The target is a bacteriophage T5 Orf172 DNA-binding domain-containing protein, or possibly one domain of it.

Target sequence: MNRREERKRIDELRRNHRGSVKDILTDPAYPPDDPHNIPGVYFIVQYADWVNGGKPYQVKIGKSDDPRRRLADLQTGNPAELDLAHVIYAPDSVRRHALETDLQHSFRHLHVVREWFSWCDELSDYISTSCREQCWERWYL

Starting nanobody: QVQLQESGGGLVQAGGSLRLSCAVSGIDFDSVSIYWYRQAPGKQRELVAIIALNGETFYADSAKGRFTISRDNTKNTVYLQMDNLKPEDTAVYYCNAVKRLPEYWGQGTQVTVSS

Structure prediction before any mutation:
């Protein structure tokens, strides 16, 4: 978001792994040109155009080894428009499951039904920050 | 300032047990999940166990049935009980605290298992 937040994130990465963050960037399942074509915990948004002026209404927090296929599957059964807003990288099933558990727990105050949560500024800000930090590592390290 | 301090490592014979501790300060202990990783010389760091925010536990295949992760909120500490230790468990063990983002890491504690 702002310069201070970017610098703090860079300093944290350097503190953990002086000279490289190879654990994430050397994984062939984490391609730099499509940040949503990676295994992980996804945020799939549902739109209600004439209710929210084209803003998302709800978001599904789930896990998949192929989030783009998961989106296509969900879209087939849903008359509302869906979009894949973000994927947090989690290369193995154990970490995907734990991360999904933590995110659903953290946002439980926004829970609506099953794995769907209310869209709001808190979730929007989290997704934006997470995307920036994950993409930043990819592009600058 | 967030700090993570691992302890409880050392030398133990094969078949023995050790209990590692990860003491957490400088952050709300209830707001973080704790991951244990290990790294043997010349190998990549690997996941061992996770205790999630809601208390659920997850284990790598190498740890299932032998290791138990737990937390004590009164001491702001997470434990890794390691039973039936094998020479291949020899590594530096690290704890990592995750609060959505960013992550926080300890310096590690050495575990050596002799035959």
């Amino acid at each position: 978001m702002n310069r201070r937040e970017e610098r703090k994130r860079i300093d944290e990465l350097r503190r953990n792994h002086r000279g490289s963050v190879k654990d994430i960037l050397t994984d062939p399942a984490y391609p730099p040109d499509d940040p949503h074509n990676i295994p992980g915990v996804y945020f799939i948004v549902q739109y209600a155009d004439w209710v929210n002026g084209g803003k998302p209404y709800q978001v599904k927090i789930g896990k998949s080894d192929d989030p783009r296929r998961r989106l296509a599957d969900l879209q087939t059964g849903n008359p509302a428009e869906l979009d894949l807003a973000h994927v947090i990288y989690a290369p193995d099933s154990v970490r995907r499951h734990a991360l999904e558990t933590d995110l659903q727990h953290s946002f439980r105050h926004l829970h609506v039904v099953r794995e769907w949560f209310s869209w709001c500024d808190e979730l929007s800000d989290y997704i934006s920050t997470s995307c920036r930090e994950q993409c930043w590592e990819r592009w600058y390290l | 300032q967030v700090q993570l301090q691992e302890s409880g490592g050392g030398l133990v014979q094969a078949g023995g047990s050790l209990r590692l501790s990860c003491a957490v300060s400088g952050i709300d202990f209830d707001s973080v999940s704790i991951y244990w990783y290990r790294q043997a010389p010349g190998k990549q760091r690997e996941l061992v166990a996770i205790i999630a925010l809601n208390g659920e536990t997850f284990y790598a295949d190498s740890a299932k049935g032998r290791f138990t992760i737990s937390r004590d909120n009164t001491k702001n500490t997470v434990y890794l009980q390691m039973d039936n230790l094998k020479p291949e468990d020899t590594a530096v063990y690290y704890c990592n605290a995750v609060k959505r983002l960013p992550e926080y890491w300890g310096q590690g504690t050495q575990v050596t298992v002799s035959s």

The site is mostly helical, spanning target residues V94 to S106, with Y126, T129 and S130 alongside. Numbering is sequential along each chain and follows no antibody scheme. Binding has not been measured: every structure and outcome here comes from a predictive model. Each mutant is built on, and compared with, the best design so far, called the incumbent.

## Mutant 1: F58Q

The binder's F58, in CDR2, rests against target H97 and A98. Swapping it for glutamine is expected to hurt badly, and the model finds no reliable placement for the nanobody. A flexible, polar amide is probably a poor substitute for a flat, hydrophobic ring here.

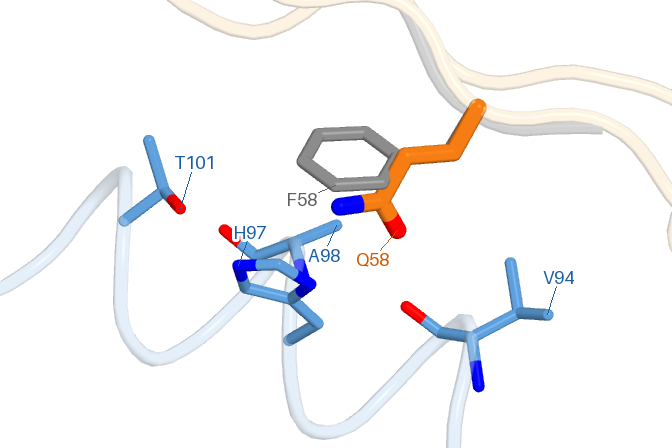
F58Q overlaid on the earlier pose near target V94, H97, A98 and T101, with the old side chain gray, the new one orange and target residues blue. These views use one predicted model apiece and draw its polar contacts as dashes; the text follows the consensus of the predictions, so the two can differ.

## Mutant 2: I50L and F58H

Both swaps fall in CDR2, where I50 lies against target V94, R95 and A98, and F58 against H97 and A98. The pair is predicted to be severely damaging, leaving the binding orientation uncertain. Leucine branches differently from isoleucine, and histidine is smaller and more polar than phenylalanine. Either could spoil the fit around target A98.

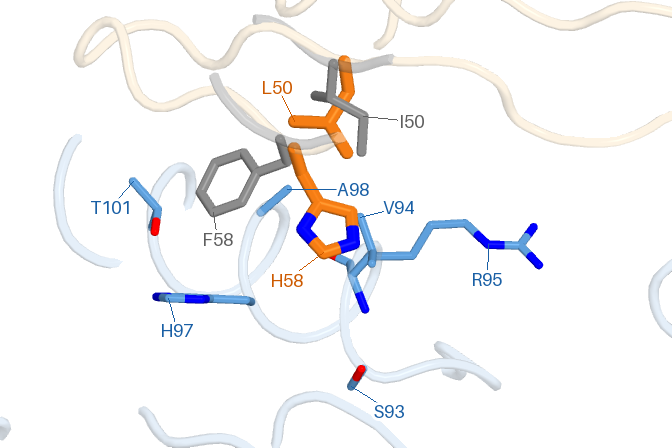
I50L and F58H overlaid on the earlier pose, near target V94, R95, H97 and A98.

## Mutant 3: L53H and R100H

In CDR2, L53 touches target D102 and H105, and its backbone hydrogen-bonds to D102. In CDR3, R100 leans on target F107 and Y126. With histidine at both positions, the nanobody is far less likely to bind, by the model. No dependable complex emerges, and the two swaps cannot be judged separately.

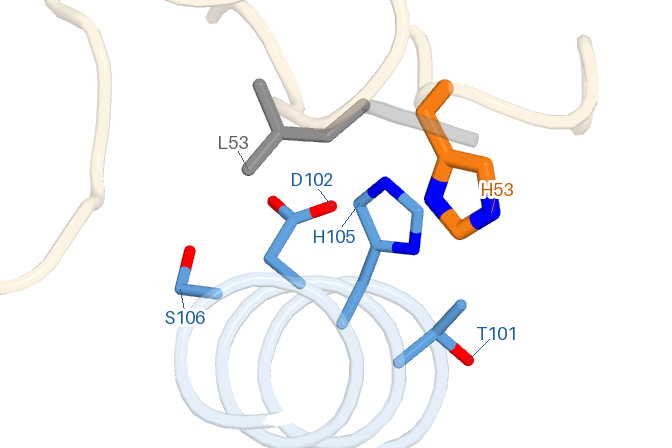
L53H beside target T101, D102, H105 and S106.

## Mutant 4: F58I

Isoleucine replaces the binder's ring over target H97 and A98, keeping the position hydrophobic. This mutant is predicted to bind much more weakly and has no well-defined pose. Hydrophobicity alone seems insufficient, perhaps because a short, branched side chain cannot cover the same surface.

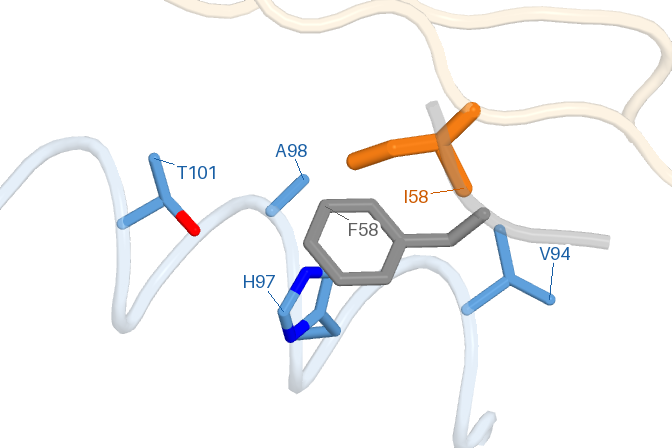
F58I near target V94, H97, A98 and T101.

## Mutant 5: K99Q

The binder's K99, in CDR3, makes no consistent contact with the target. The swap to glutamine is expected to help, and this mutant becomes the incumbent. Q99 has no lasting contact either, though the nanobody shifts on the target. The contacts do not explain the gain; an indirect effect on loop shape or charge is possible.

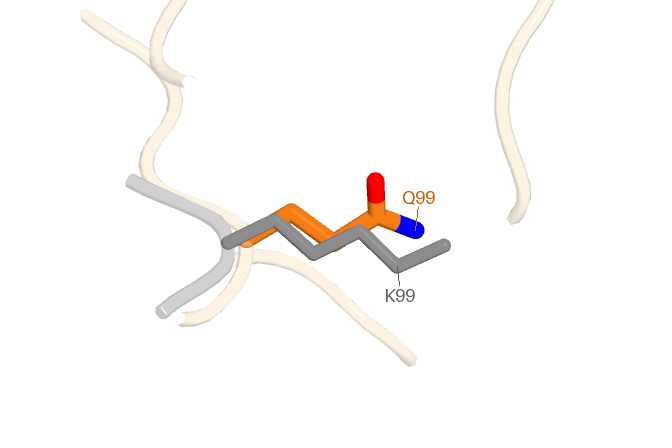
K99Q, with no target residue close enough to draw.

## Mutant 6: Y35K

In the incumbent, Y35 of CDR1 only grazes target R95, A98 and L99. Lysine here is predicted to be highly damaging, and the model cannot settle on a complex. A positive charge near target R95 may be unfavorable, or the tyrosine ring may support the nanobody's own binding surface.

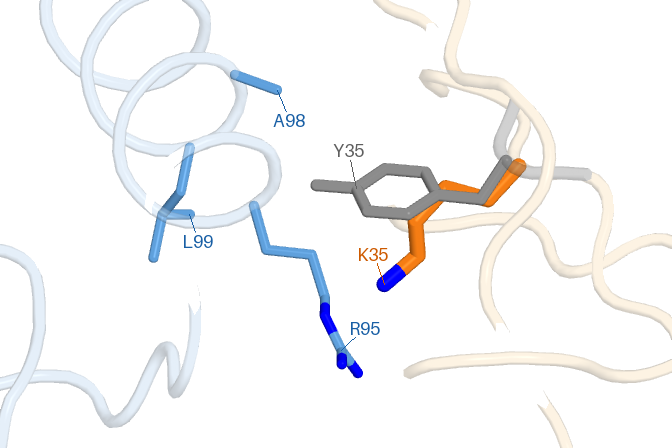
Y35K near target R95, A98 and L99.

## Mutant 7: A52V

The small A52 of CDR2 just brushes target T101 and D102. With valine, the nanobody is predicted to bind more tightly, so A52V joins K99Q in the incumbent. The pose adjusts, and V52 nestles against target A98 and D102. Its two extra carbons probably fill space that alanine leaves open.

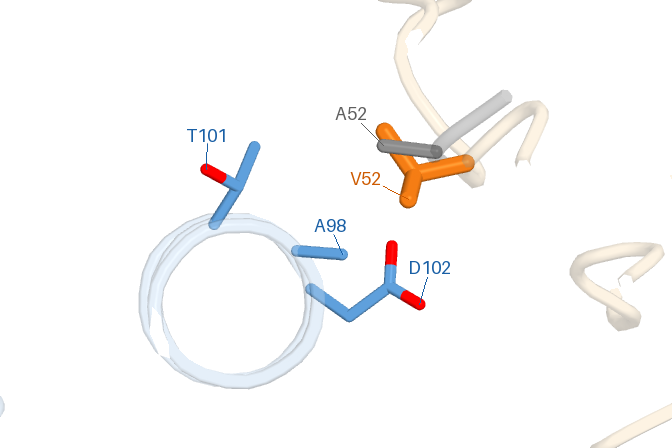
A52V beside target A98, T101 and D102.

## Mutant 8: V52H

Histidine now replaces the binder's valine against target A98 and D102. By the model, binding becomes much less likely, with no trustworthy pose. The ring may be too bulky or too polar for the space against the helix.

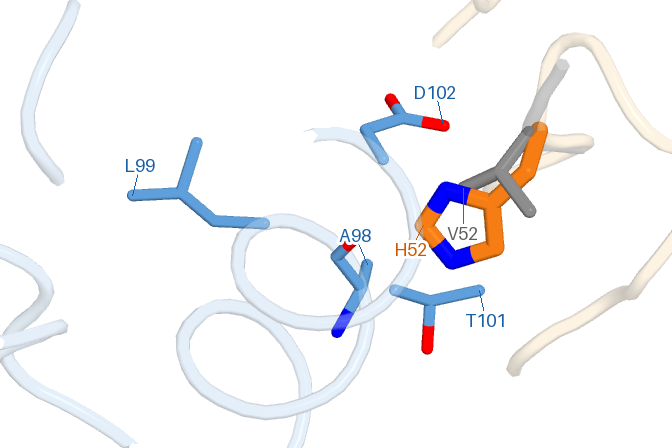
V52H overlaid on the earlier pose, near target A98, L99, T101 and D102.

## Mutant 9: E56D

E56, in CDR2, makes only glancing contact with target T101. Shortening it to aspartate is predicted to be tolerated, with no clear gain, so the incumbent keeps E56. The pose moves, but D56 likewise skims T101. Keeping the charge at such a peripheral position probably changes little.

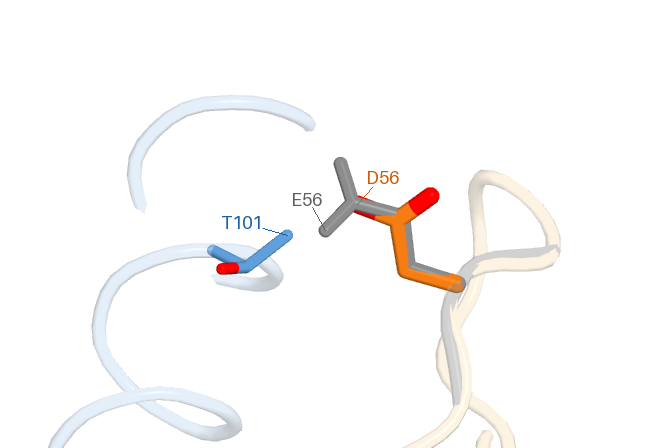
E56D near target T101, with the old binder overlaid on the new pose.

## Mutant 10: F58D

Aspartate takes the place of the binder's F58, which covers target H97 and A98. The swap is expected to hurt greatly, and no convincing placement is found. A short, charged side chain likely gives up the ring's packing and is costly to shield from water.

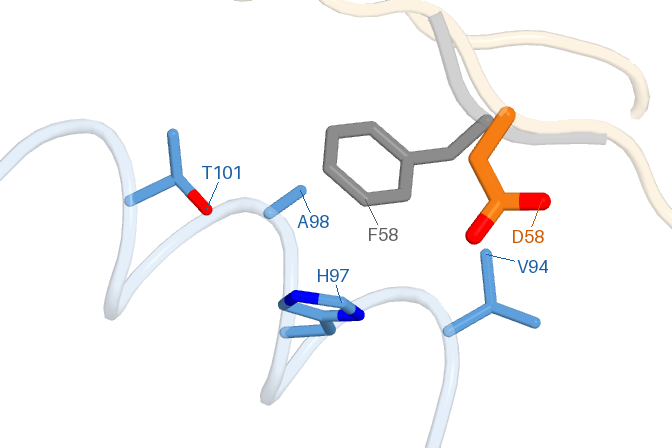
F58D overlaid on the earlier pose, near target V94, H97, A98 and T101.

## Mutant 11: F58R

Arginine offers a long side chain with a flat, positive tip in place of the same ring on target H97 and A98. Far weaker binding is predicted, and the pose is again unresolved. Since polar, aliphatic and charged replacements all fare poorly, the patch seems to favor phenylalanine's combination of shape and hydrophobicity.

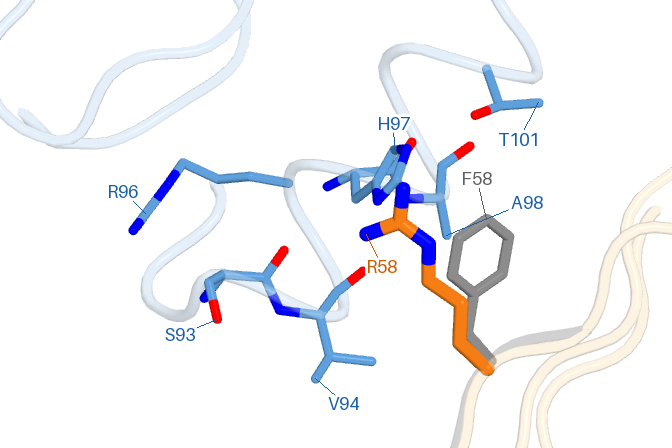
F58R overlaid on the earlier pose, near target V94, R96, H97 and A98.

## Mutant 12: S33D

The binder's S33, in CDR1, forms a hydrogen bond with target D102. The model rates the aspartate mutant far less likely to bind and cannot place it with confidence. The swap presumably trades a hydrogen-bond donor for repulsion between two negative charges.

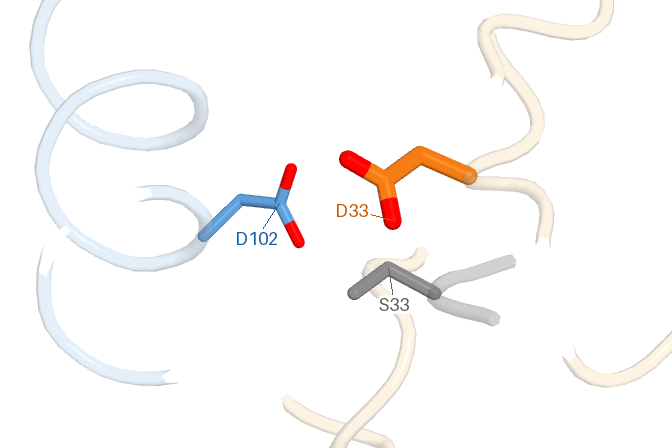
S33D beside target D102.

## Mutant 13: V52S

Serine puts a small hydroxyl where the binder's V52 meets target A98 and D102. This is predicted to be very damaging, and no reliable complex results. Taken with alanine and histidine, it suggests that the spot suits a nonpolar side chain of about valine's size.

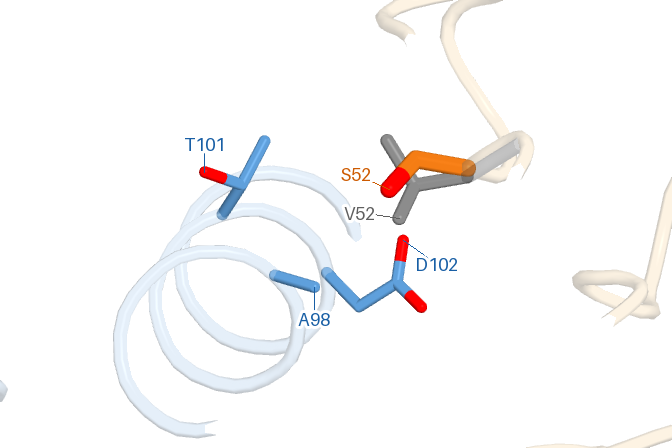
V52S overlaid on the earlier pose, near target A98, T101 and D102.

## Mutant 14: N54T and R100L

N54 in CDR2 sits against target H105, while R100 in CDR3 touches target F107 and Y126. Together, the swaps are predicted to be advantageous, and both enter the incumbent. In the shifted pose, T54 still meets H105, and L100 tucks against target D102, L103, S106 and Y126. Leucine may suit this partly hydrophobic patch better than charged arginine, but neither swap is tested alone, so the credit belongs to the pair.

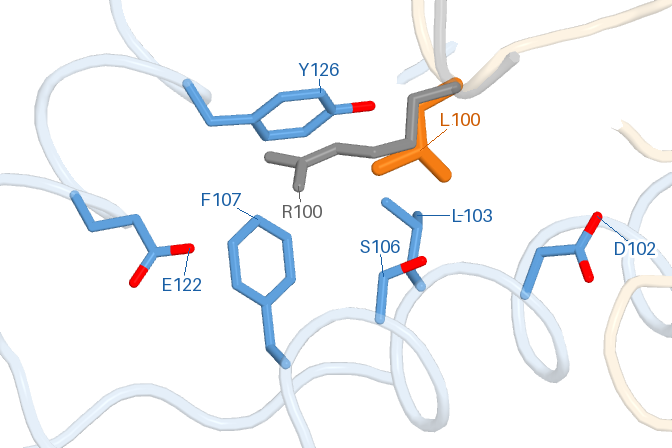
R100L among target D102, L103, S106, F107 and Y126.

## Mutant 15: F29S

F29, in CDR1, has no persistent contact with the target. Swapping it for serine is expected to make little difference, and the incumbent retains F29. S29 also stays off the target, which probably explains why so large a change in size matters so little.

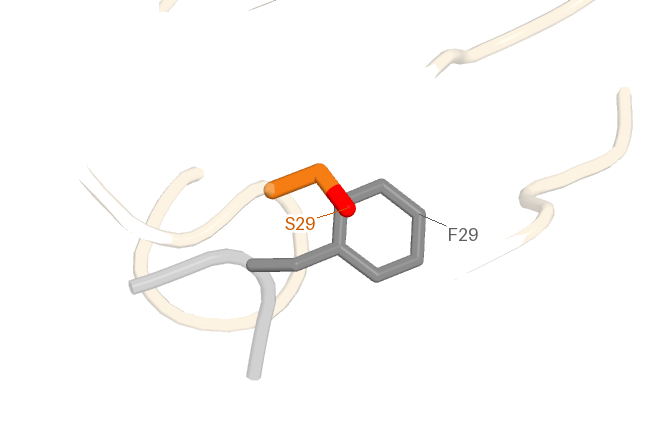
F29S, with no target residue close enough to draw.

## The resulting design

The best design overall carries A52V, N54T, K99Q and R100L. It is predicted to bind much more tightly than the starting nanobody, and the model is confident in its interface.

Final nanobody: QVQLQESGGGLVQAGGSLRLSCAVSGIDFDSVSIYWYRQAPGKQRELVAIIVLTGETFYADSAKGRFTISRDNTKNTVYLQMDNLKPEDTAVYYCNAVQLLPEYWGQGTQVTVSS

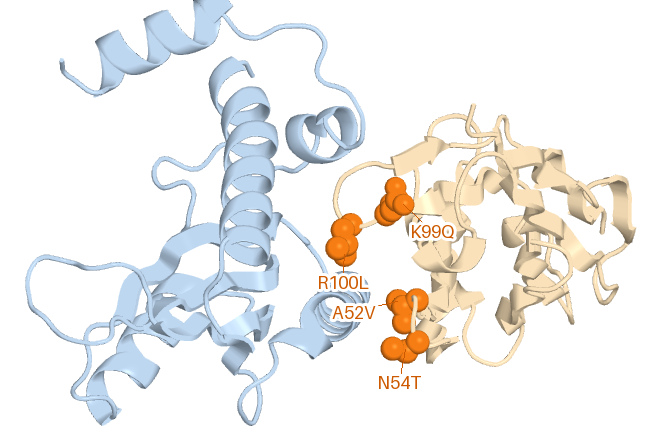
The final complex, with the target pale blue, the binder pale orange and the side chains that differ from the start as orange spheres.

## What this target wants

The predictions favor nonpolar packing along the target helix, together with hydrogen bonds to target D102. Those bonds come from the binder's S33 side chain and L53 backbone. Around target A98, the preferred binder residues are phenylalanine at 58, which also covers H97, and a compact, hydrophobic valine at 52. Binder L47 and I50 extend this surface toward target V94 and R95, while L53 and T54 meet target H105.

In CDR3, the favored design places L100 against target D102, L103, S106 and Y126, and L101 against target Y126, T129 and S130. The support for L100 and T54 is joint, and L47, I50, L53 and L101 are never varied alone. Glutamine is preferred to lysine at binder position 99 despite making no steady contact.

On the binder, the predictions argue against losing the ring at 58, placing a polar or bulky residue at 52, putting an acid at 33 opposite target D102, or introducing lysine at 35. Peripheral positions 29 and 56 appear more forgiving, though each is tested with just one swap.